User: What stands out at this site on the DUF4214 domain-containing protein from an unclassified Caulobacter?

Target: MTAGDRFIQSAPLKARFRDAHERRAYQRALEVARRIVDDPSLLEKGRAFLDRFVKDDPRQRRGYALWIETLRLEPEQVVRLLIADDEQGAFLRETAPVFTTISPDMARQLTSRSA

Starting nanobody, numbered sequentially: EVQLQASGGGLVQAGGSLRLSCAASGRTSSSKDVAWFRQAPGKEREFVTAIGSLGISTSYTDSVKGRFTISRDNAKNTVYLEMNSLKPEDTAVYYCATTKTVGSRISVSEEDYDYWGQGTQVTVSS

Here is the predicted structure of the unmutated complex.
């Protein structure tokens, strides 16, 4: 059992969802969180994504600022915020940079459900 | 243009408490990191603590961890430094400053801070 697996098993997780789309978005965030705990260097990929694709877009600027500050925290604290069952957590998930590549099979499955 | 006003200094006995305020005027300071530096007599200015523009991230030098707390109220454009369990070695002029840019970490180097307030004197007696 990896450190990421232990983190997810012990974390207070969101249990209620309005629809299947929201549930699947949360499931994706949990997988990202688990991978970041196992490999904190993934956070640097997220920083690069923010700098390259997001920082100057006015519609994205609030999410950019939030993520830049969040990424200053220790990796476990970052993922706790990402998966939190509150408005800040929801906004972080909606504005999250790309941290890791999801396999083609999982990406297809996640994007084809509940749409 | 940013103008910073530090206040709240004074004379206090060891073990006492003070709260410093750093009020900003101008628009850009509310979107920047704010740090407190201090300079004791005969010493170089040193980093004390800083807070990110959204108040999510903080940094503290080791000698003040657990005793000092930085916070901000963006509606008032003000950063606060609550100092508890004060020691004579905390005696210094305290300056607040704001960064030129927001980076991937909070800077502890004074050269990364381009707008500085007037200092406020904190004196802790034995």
């Amino acid at each position: 059992m990896t450190a990421g697996d232990r983190f997810i098993q012990s974390a207070p997780l969101k249990a209620r969802f309005r629809d299947a789309h929201e549930r699947r978005a949360y499931q994706r965030a949990l997988e990202v969180a688990r991978r970041i705990v196992d490999d904190p260097s993934l956070l640097e990929k997220g920083r690069a994504f923010l700098d390259r694709f997001v920082k100057d877009d006015p519609r994205q600027r609030r999410g950019y600022a939030l993520w830049i500050e969040t990424l200053r925290l220790e990796p476990e604290q970052v993922v706790r915020l990402l998966i939190a069952d509150d408005e800040q957590g929801a906004f972080l998930r909606e504005t999250a940079p790309v941290f890791t590549t999801i396999s083609p099979d999982m990406a297809r499955q996640l994007t084809s459900r509940s749409a | 243009e940013v103008q910073l006003q530090a206040s709240g200094g004074g004379l206090v006995q060891a073990g006492g408490s003070l709260r410093l305020s750093c009020a900003a005027s101008g628009r850009t300071s509310s979107s920047k990191d704010v740090a407190w530096f201090r300079q004791a007599p005969g010493k170089e200015r040193e980093f004390v603590t800083a807070i990110g523009s959204l108040g999510i991230s903080t940094s503290y030098t080791d000698s003040v961890k657990g005793r000092f707390t930085i916070s901000r109220d963006n509606a008032k454009n003000t950063v606060y430094l609550e100092m508890n369990s004060l020691k004579p070695e905390d005696t210094a002029v305290y300056y607040c400053a704001t960064t030129k840019t927001v980076g991937s970490r909070i800077s502890v180097s004074e050269e990364d801070y381009d707008y500085w307030g007037q200092g406020t004197q904190v004196t802790v007696s034995s």

Expert: A helical glutamate, target E69, which hydrogen-bonds to the nanobody's CDR2 backbone. Nearby, target R72 forms a salt bridge with binder D33. All structures and binding effects here are computed, with nothing measured.

User: Binder L54, in CDR2, rests against target A65, L66 and E69. Might L54Y be expected to bind more poorly?

Expert: No; it should bind far better, and becomes the template. Tyrosine keeps those contacts, probably covering the helix more fully, and binder V102 gains contact with target I68.

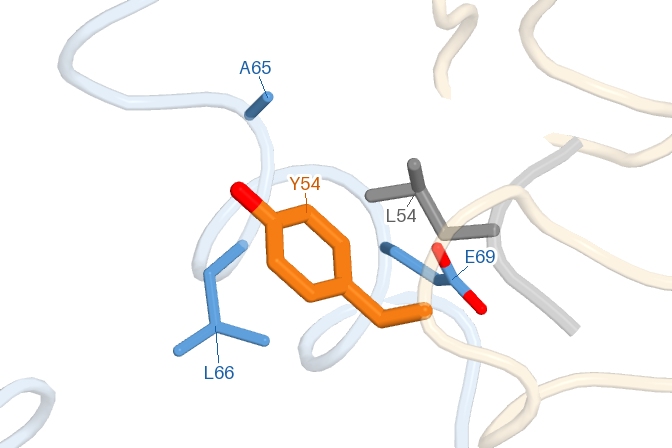
L54Y beside target A65, L66 and E69, with old side chains gray, new ones orange and target residues blue. Only one of the repeated predictions is pictured each time, with dashes for its possible hydrogen bonds; some don't hold up in repeat predictions, and the text doesn't count them.

User: Binder S53, Y54 and I56 all bond to target E69 through their backbones. Is S53E with Y54R and I56T a gain or a loss?

Expert: A large predicted loss, with no reliable pose. Stripping two nonpolar contacts may be responsible.

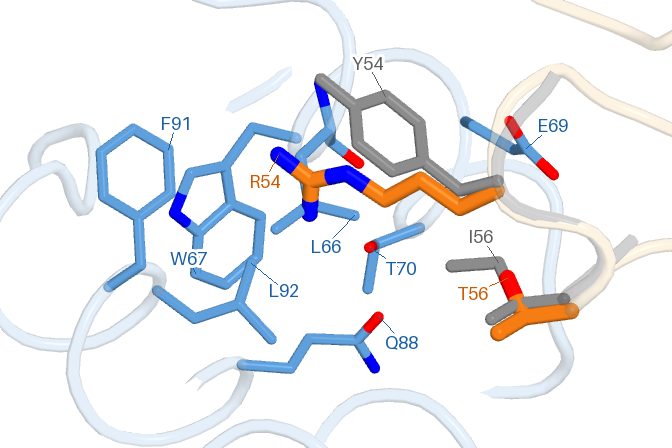
I56T and Y54R, overlaid on the earlier pose, near target L66, E69 and T70.

User: Binder G52 grazes target E69 and R72, while Y54 covers the helix. Summarise the consequence of G52S with Y54F.

Expert: Greatly reduced predicted binding, and an uncertain placement. Serine may crowd the loop, but the missing tyrosine hydroxyl could also matter.

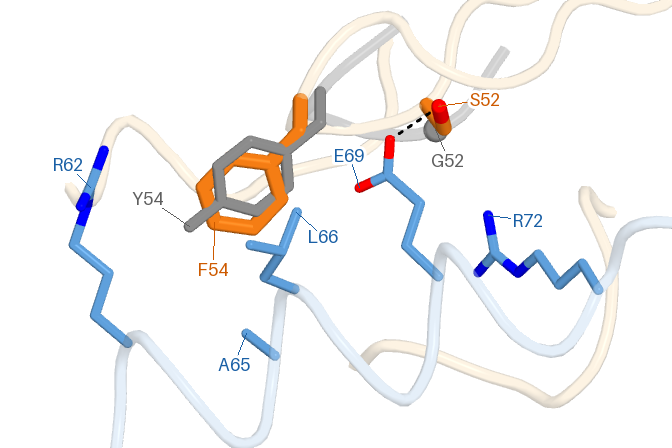
Y54F and G52S near target A65, L66, E69 and R72.

User: Binder G55 bonds to target E69, and S57 to both E69 and R72. Might G55F with S57E weaken binding?

Expert: Yes, much poorer binding is expected, with no convincing pose. Phenylalanine may strain a turn suited to glycine, and glutamate may repel E69.

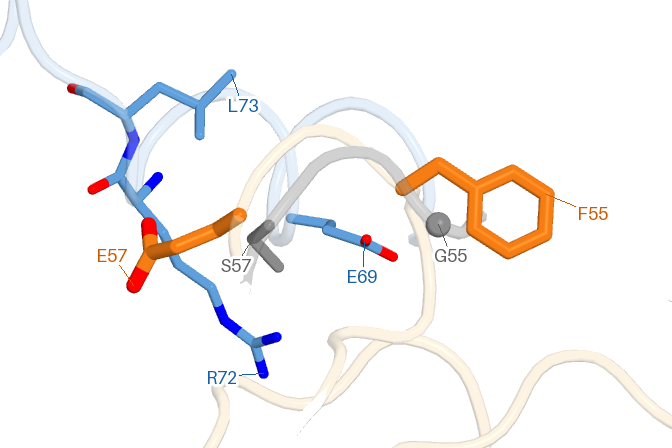
S57E and G55F, overlaid on the earlier pose, near target E69, R72 and L73.

User: Binder G52 skims the helix, and I56 lies against target E69 and T70. How do you view G52T with I56T?

Expert: Seemingly a heavy loss; the model cannot place this candidate dependably. Crowding at 52 or reduced nonpolar surface at 56 could explain it.

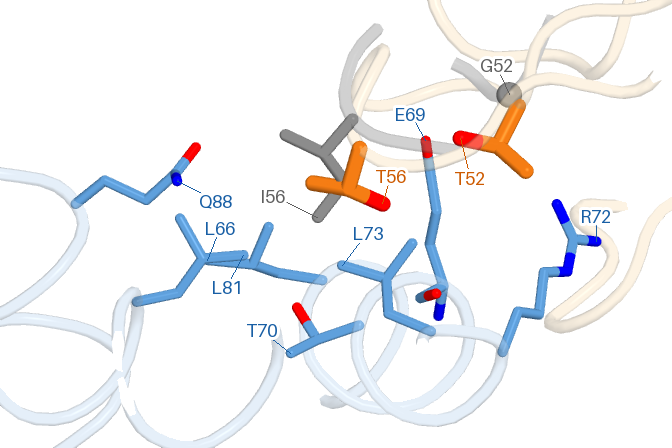
I56T and G52T, overlaid on the earlier pose, near target E69, T70 and R72.

User: Binder S57 bridges target E69 and R72, whereas T101 in CDR3 has no lasting contact. What follows from S57K with T101Q?

Expert: Sharply reduced predicted binding, without a trustworthy pose. Lysine may sit badly beside the positive R72, though its effect is not isolated.

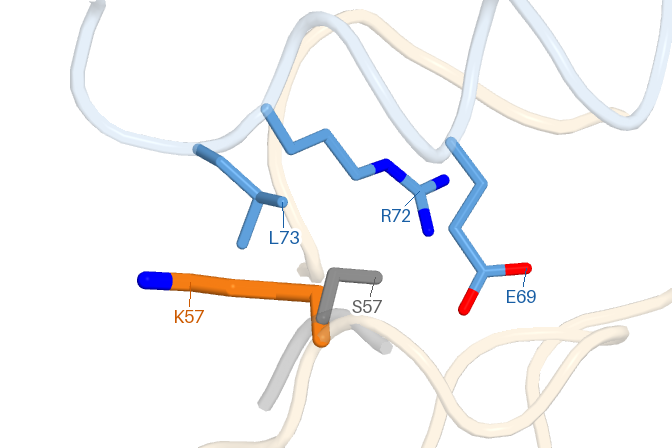
S57K near target E69, R72 and L73.

User: Binder Y54 covers target A65 and L66, and G103 in CDR3 makes a backbone bond to R72. Should Y54L with G103S bind more poorly?

Expert: Yes, poorer binding is expected. Binder S104 gains bonds to target D51, but CDR2 loses the G55 bond to E69 and the I56 contact with T70. Giving up the ring is the likely cost.

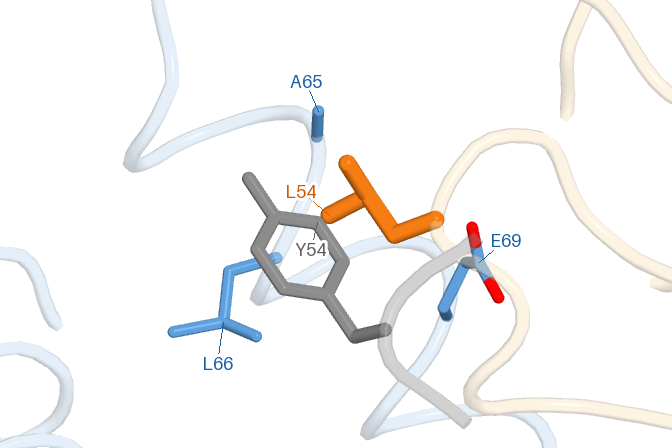
Y54L beside target A65, L66 and E69.

User: The backbones of binder S53 and G103 bond to target E69 and R72, respectively. Is S53E with G103S a gain or a loss?

Expert: Seemingly a gain, and both replacements enter the template. Those bonds persist, and binder V102 now touches target R61. Glutamate may complement the nearby arginines, but neither replacement earns the credit alone.

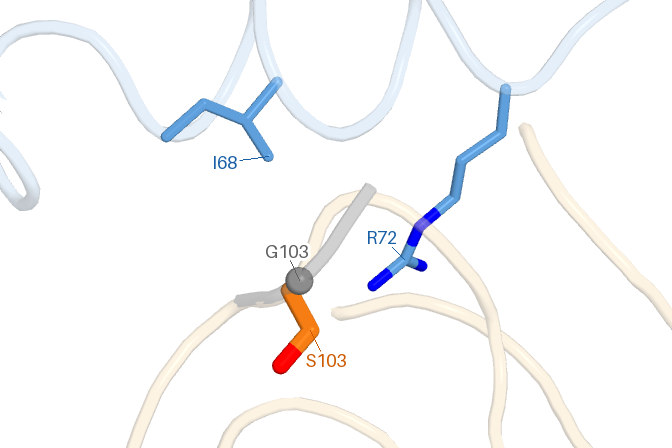
G103S beside target I68 and R72.

User: Binder Y54 covers the helix, I56 touches target E69, T70 and L81, and S57 bridges E69 and R72. Summarise Y54L with I56L and S57T.

Expert: Reduced predicted binding. Position 54 loses target A65, and binder residues 55 and 57 lose their backbone bonds to E69, suggesting a looser loop.

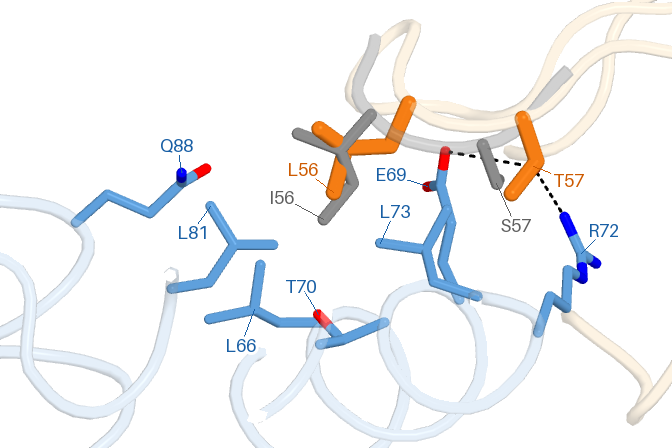
I56L and S57T near target E69, T70, R72 and L81.

User: With binder Y54 on target A65, L66 and E69, and S57 bonded to E69 and R72, might Y54L with S57K bind more poorly?

Expert: Yes, it should bind far worse. Lysine lies against target R72 and L73 but lacks serine's side-chain bonds, probably compounding the loss of the ring.

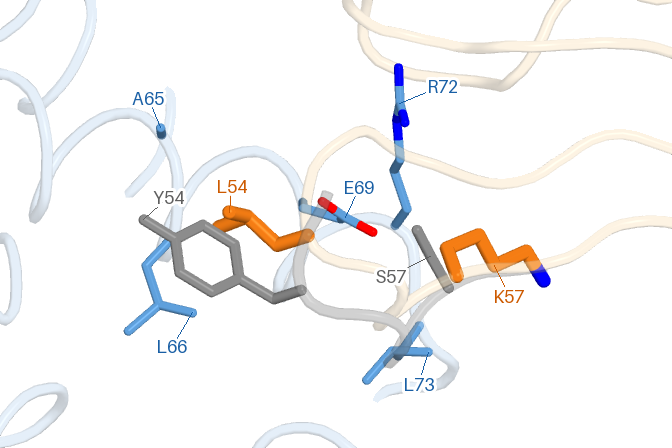
Y54L and S57K near target A65, L66, E69, R72 and L73.

User: Besides binder S57's bridge, S104 brushes target I68 and R72, and I106 leans on R72. Are S57Q, S104Q and I106K together a gain or a loss?

Expert: Seemingly a loss. Binder Q104 bonds to target D51, but Q57 lacks the side-chain bond to E69, and K106 hardly reaches R72, perhaps through charge repulsion.

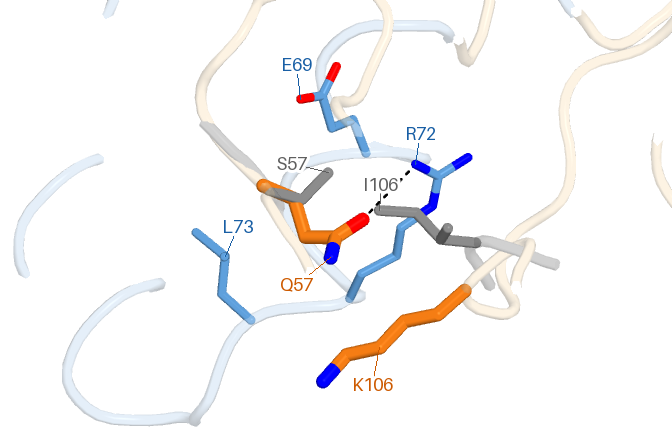
S57Q and I106K near target E69, R72 and L73.

User: Binder K32, in CDR1, sits near target R62; I56 touches E69, T70 and L81; S104 brushes I68 and R72. Summarise K32L with I56L and S104N.

Expert: Enhanced predicted binding, so all three join the template. Binder L32 rests on target R62, L56 keeps E69 and L81, and N104 bonds to D51 and R61. Relieved repulsion and new bonds plausibly outweigh the contacts lost by binder G55 and I106.

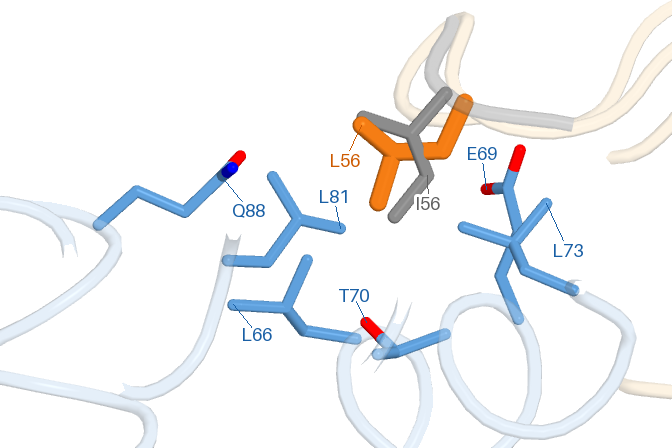
I56L near target E69, T70 and L81.

User: Binder L32 touches target R62, and S57 still bridges E69 and R72. Might L32T with S57R weaken binding?

Expert: Yes, much poorer binding is expected, and no dependable pose emerges. Arginine may repel R72, while threonine offers R62 less nonpolar surface.

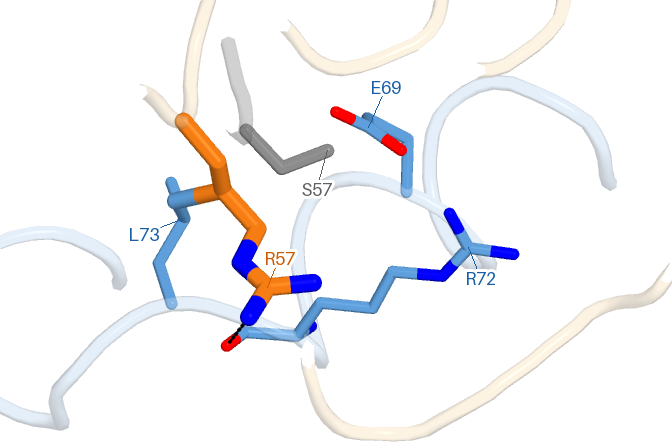
S57R near target E69, R72 and L73.

User: Binder T99 and V108, in CDR3, make no consistent target contact. Is T99V with V108R a gain or a loss?

Expert: Seemingly a wash, so the template stands. Neither new side chain engages the target, which probably explains it.

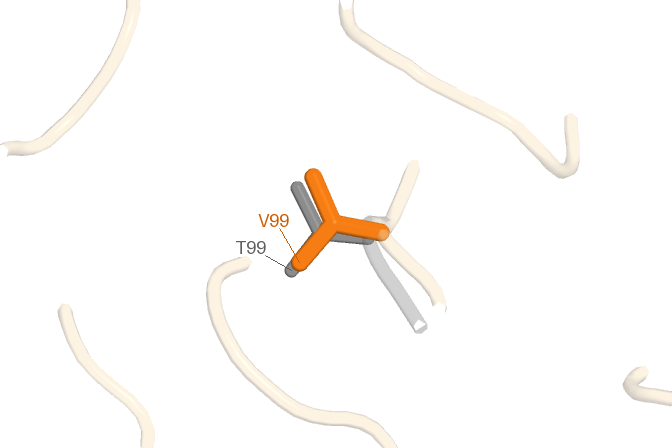
T99V, with no target residue close enough to draw.

User: In CDR3, binder R105 grazes target R72, and D112 has no stable contact. Summarise R105Q with D112S.

Expert: Essentially unaltered predicted binding, and neither is kept. Binder N104 gains a backbone bond to R72, but both replacements remain peripheral.

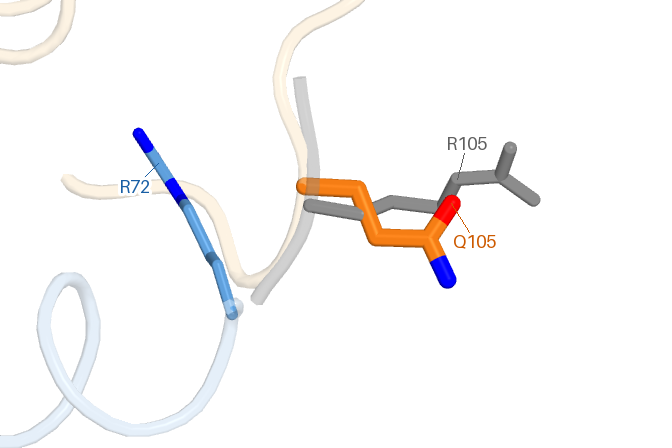
R105Q near target R72.

User: Which design comes out best overall?

Expert: The one carrying K32L, S53E, L54Y, I56L, G103S and S104N. It is predicted to bind far better than the start, with a confidently modelled interface that includes a salt bridge from binder E53 to target R62.

Final sequence: EVQLQASGGGLVQAGGSLRLSCAASGRTSSSLDVAWFRQAPGKEREFVTAIGEYGLSTSYTDSVKGRFTISRDNAKNTVYLEMNSLKPEDTAVYYCATTKTVSNRISVSEEDYDYWGQGTQVTVSS

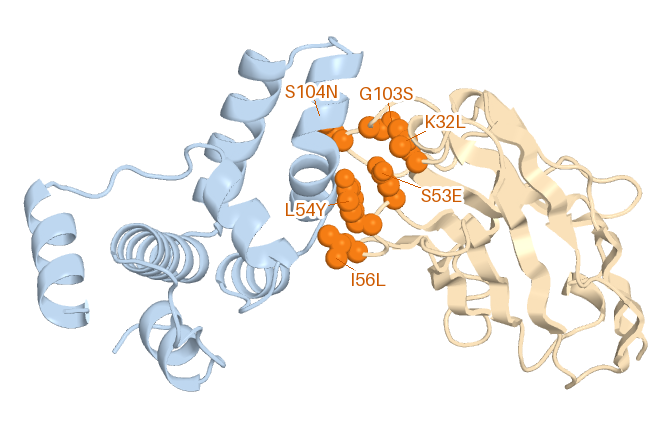
The final complex, target pale blue and binder pale orange, with changed side chains as orange spheres.

User: What does this target want from a binder?

Expert: The predictions favor a CDR2 backbone wrapped around target E69, with tyrosine at binder 54 covering A65 and L66, a nonpolar residue at 56 reaching L81, and serine at 57 bridging E69 and R72. Target R62 suits leucine at binder 32 and glutamate at 53, while R72 pairs with binder D33. In CDR3, V102 supplies nonpolar packing, S103 a backbone bond to R72, and N104 bonds to target D51 and R61.

The predictions argue against replacing binder Y54, S57, G52 or G55, shrinking 56 to threonine, or putting positive charge against the target's arginines. Those warnings come mostly from combined replacements, so individual blame remains uncertain.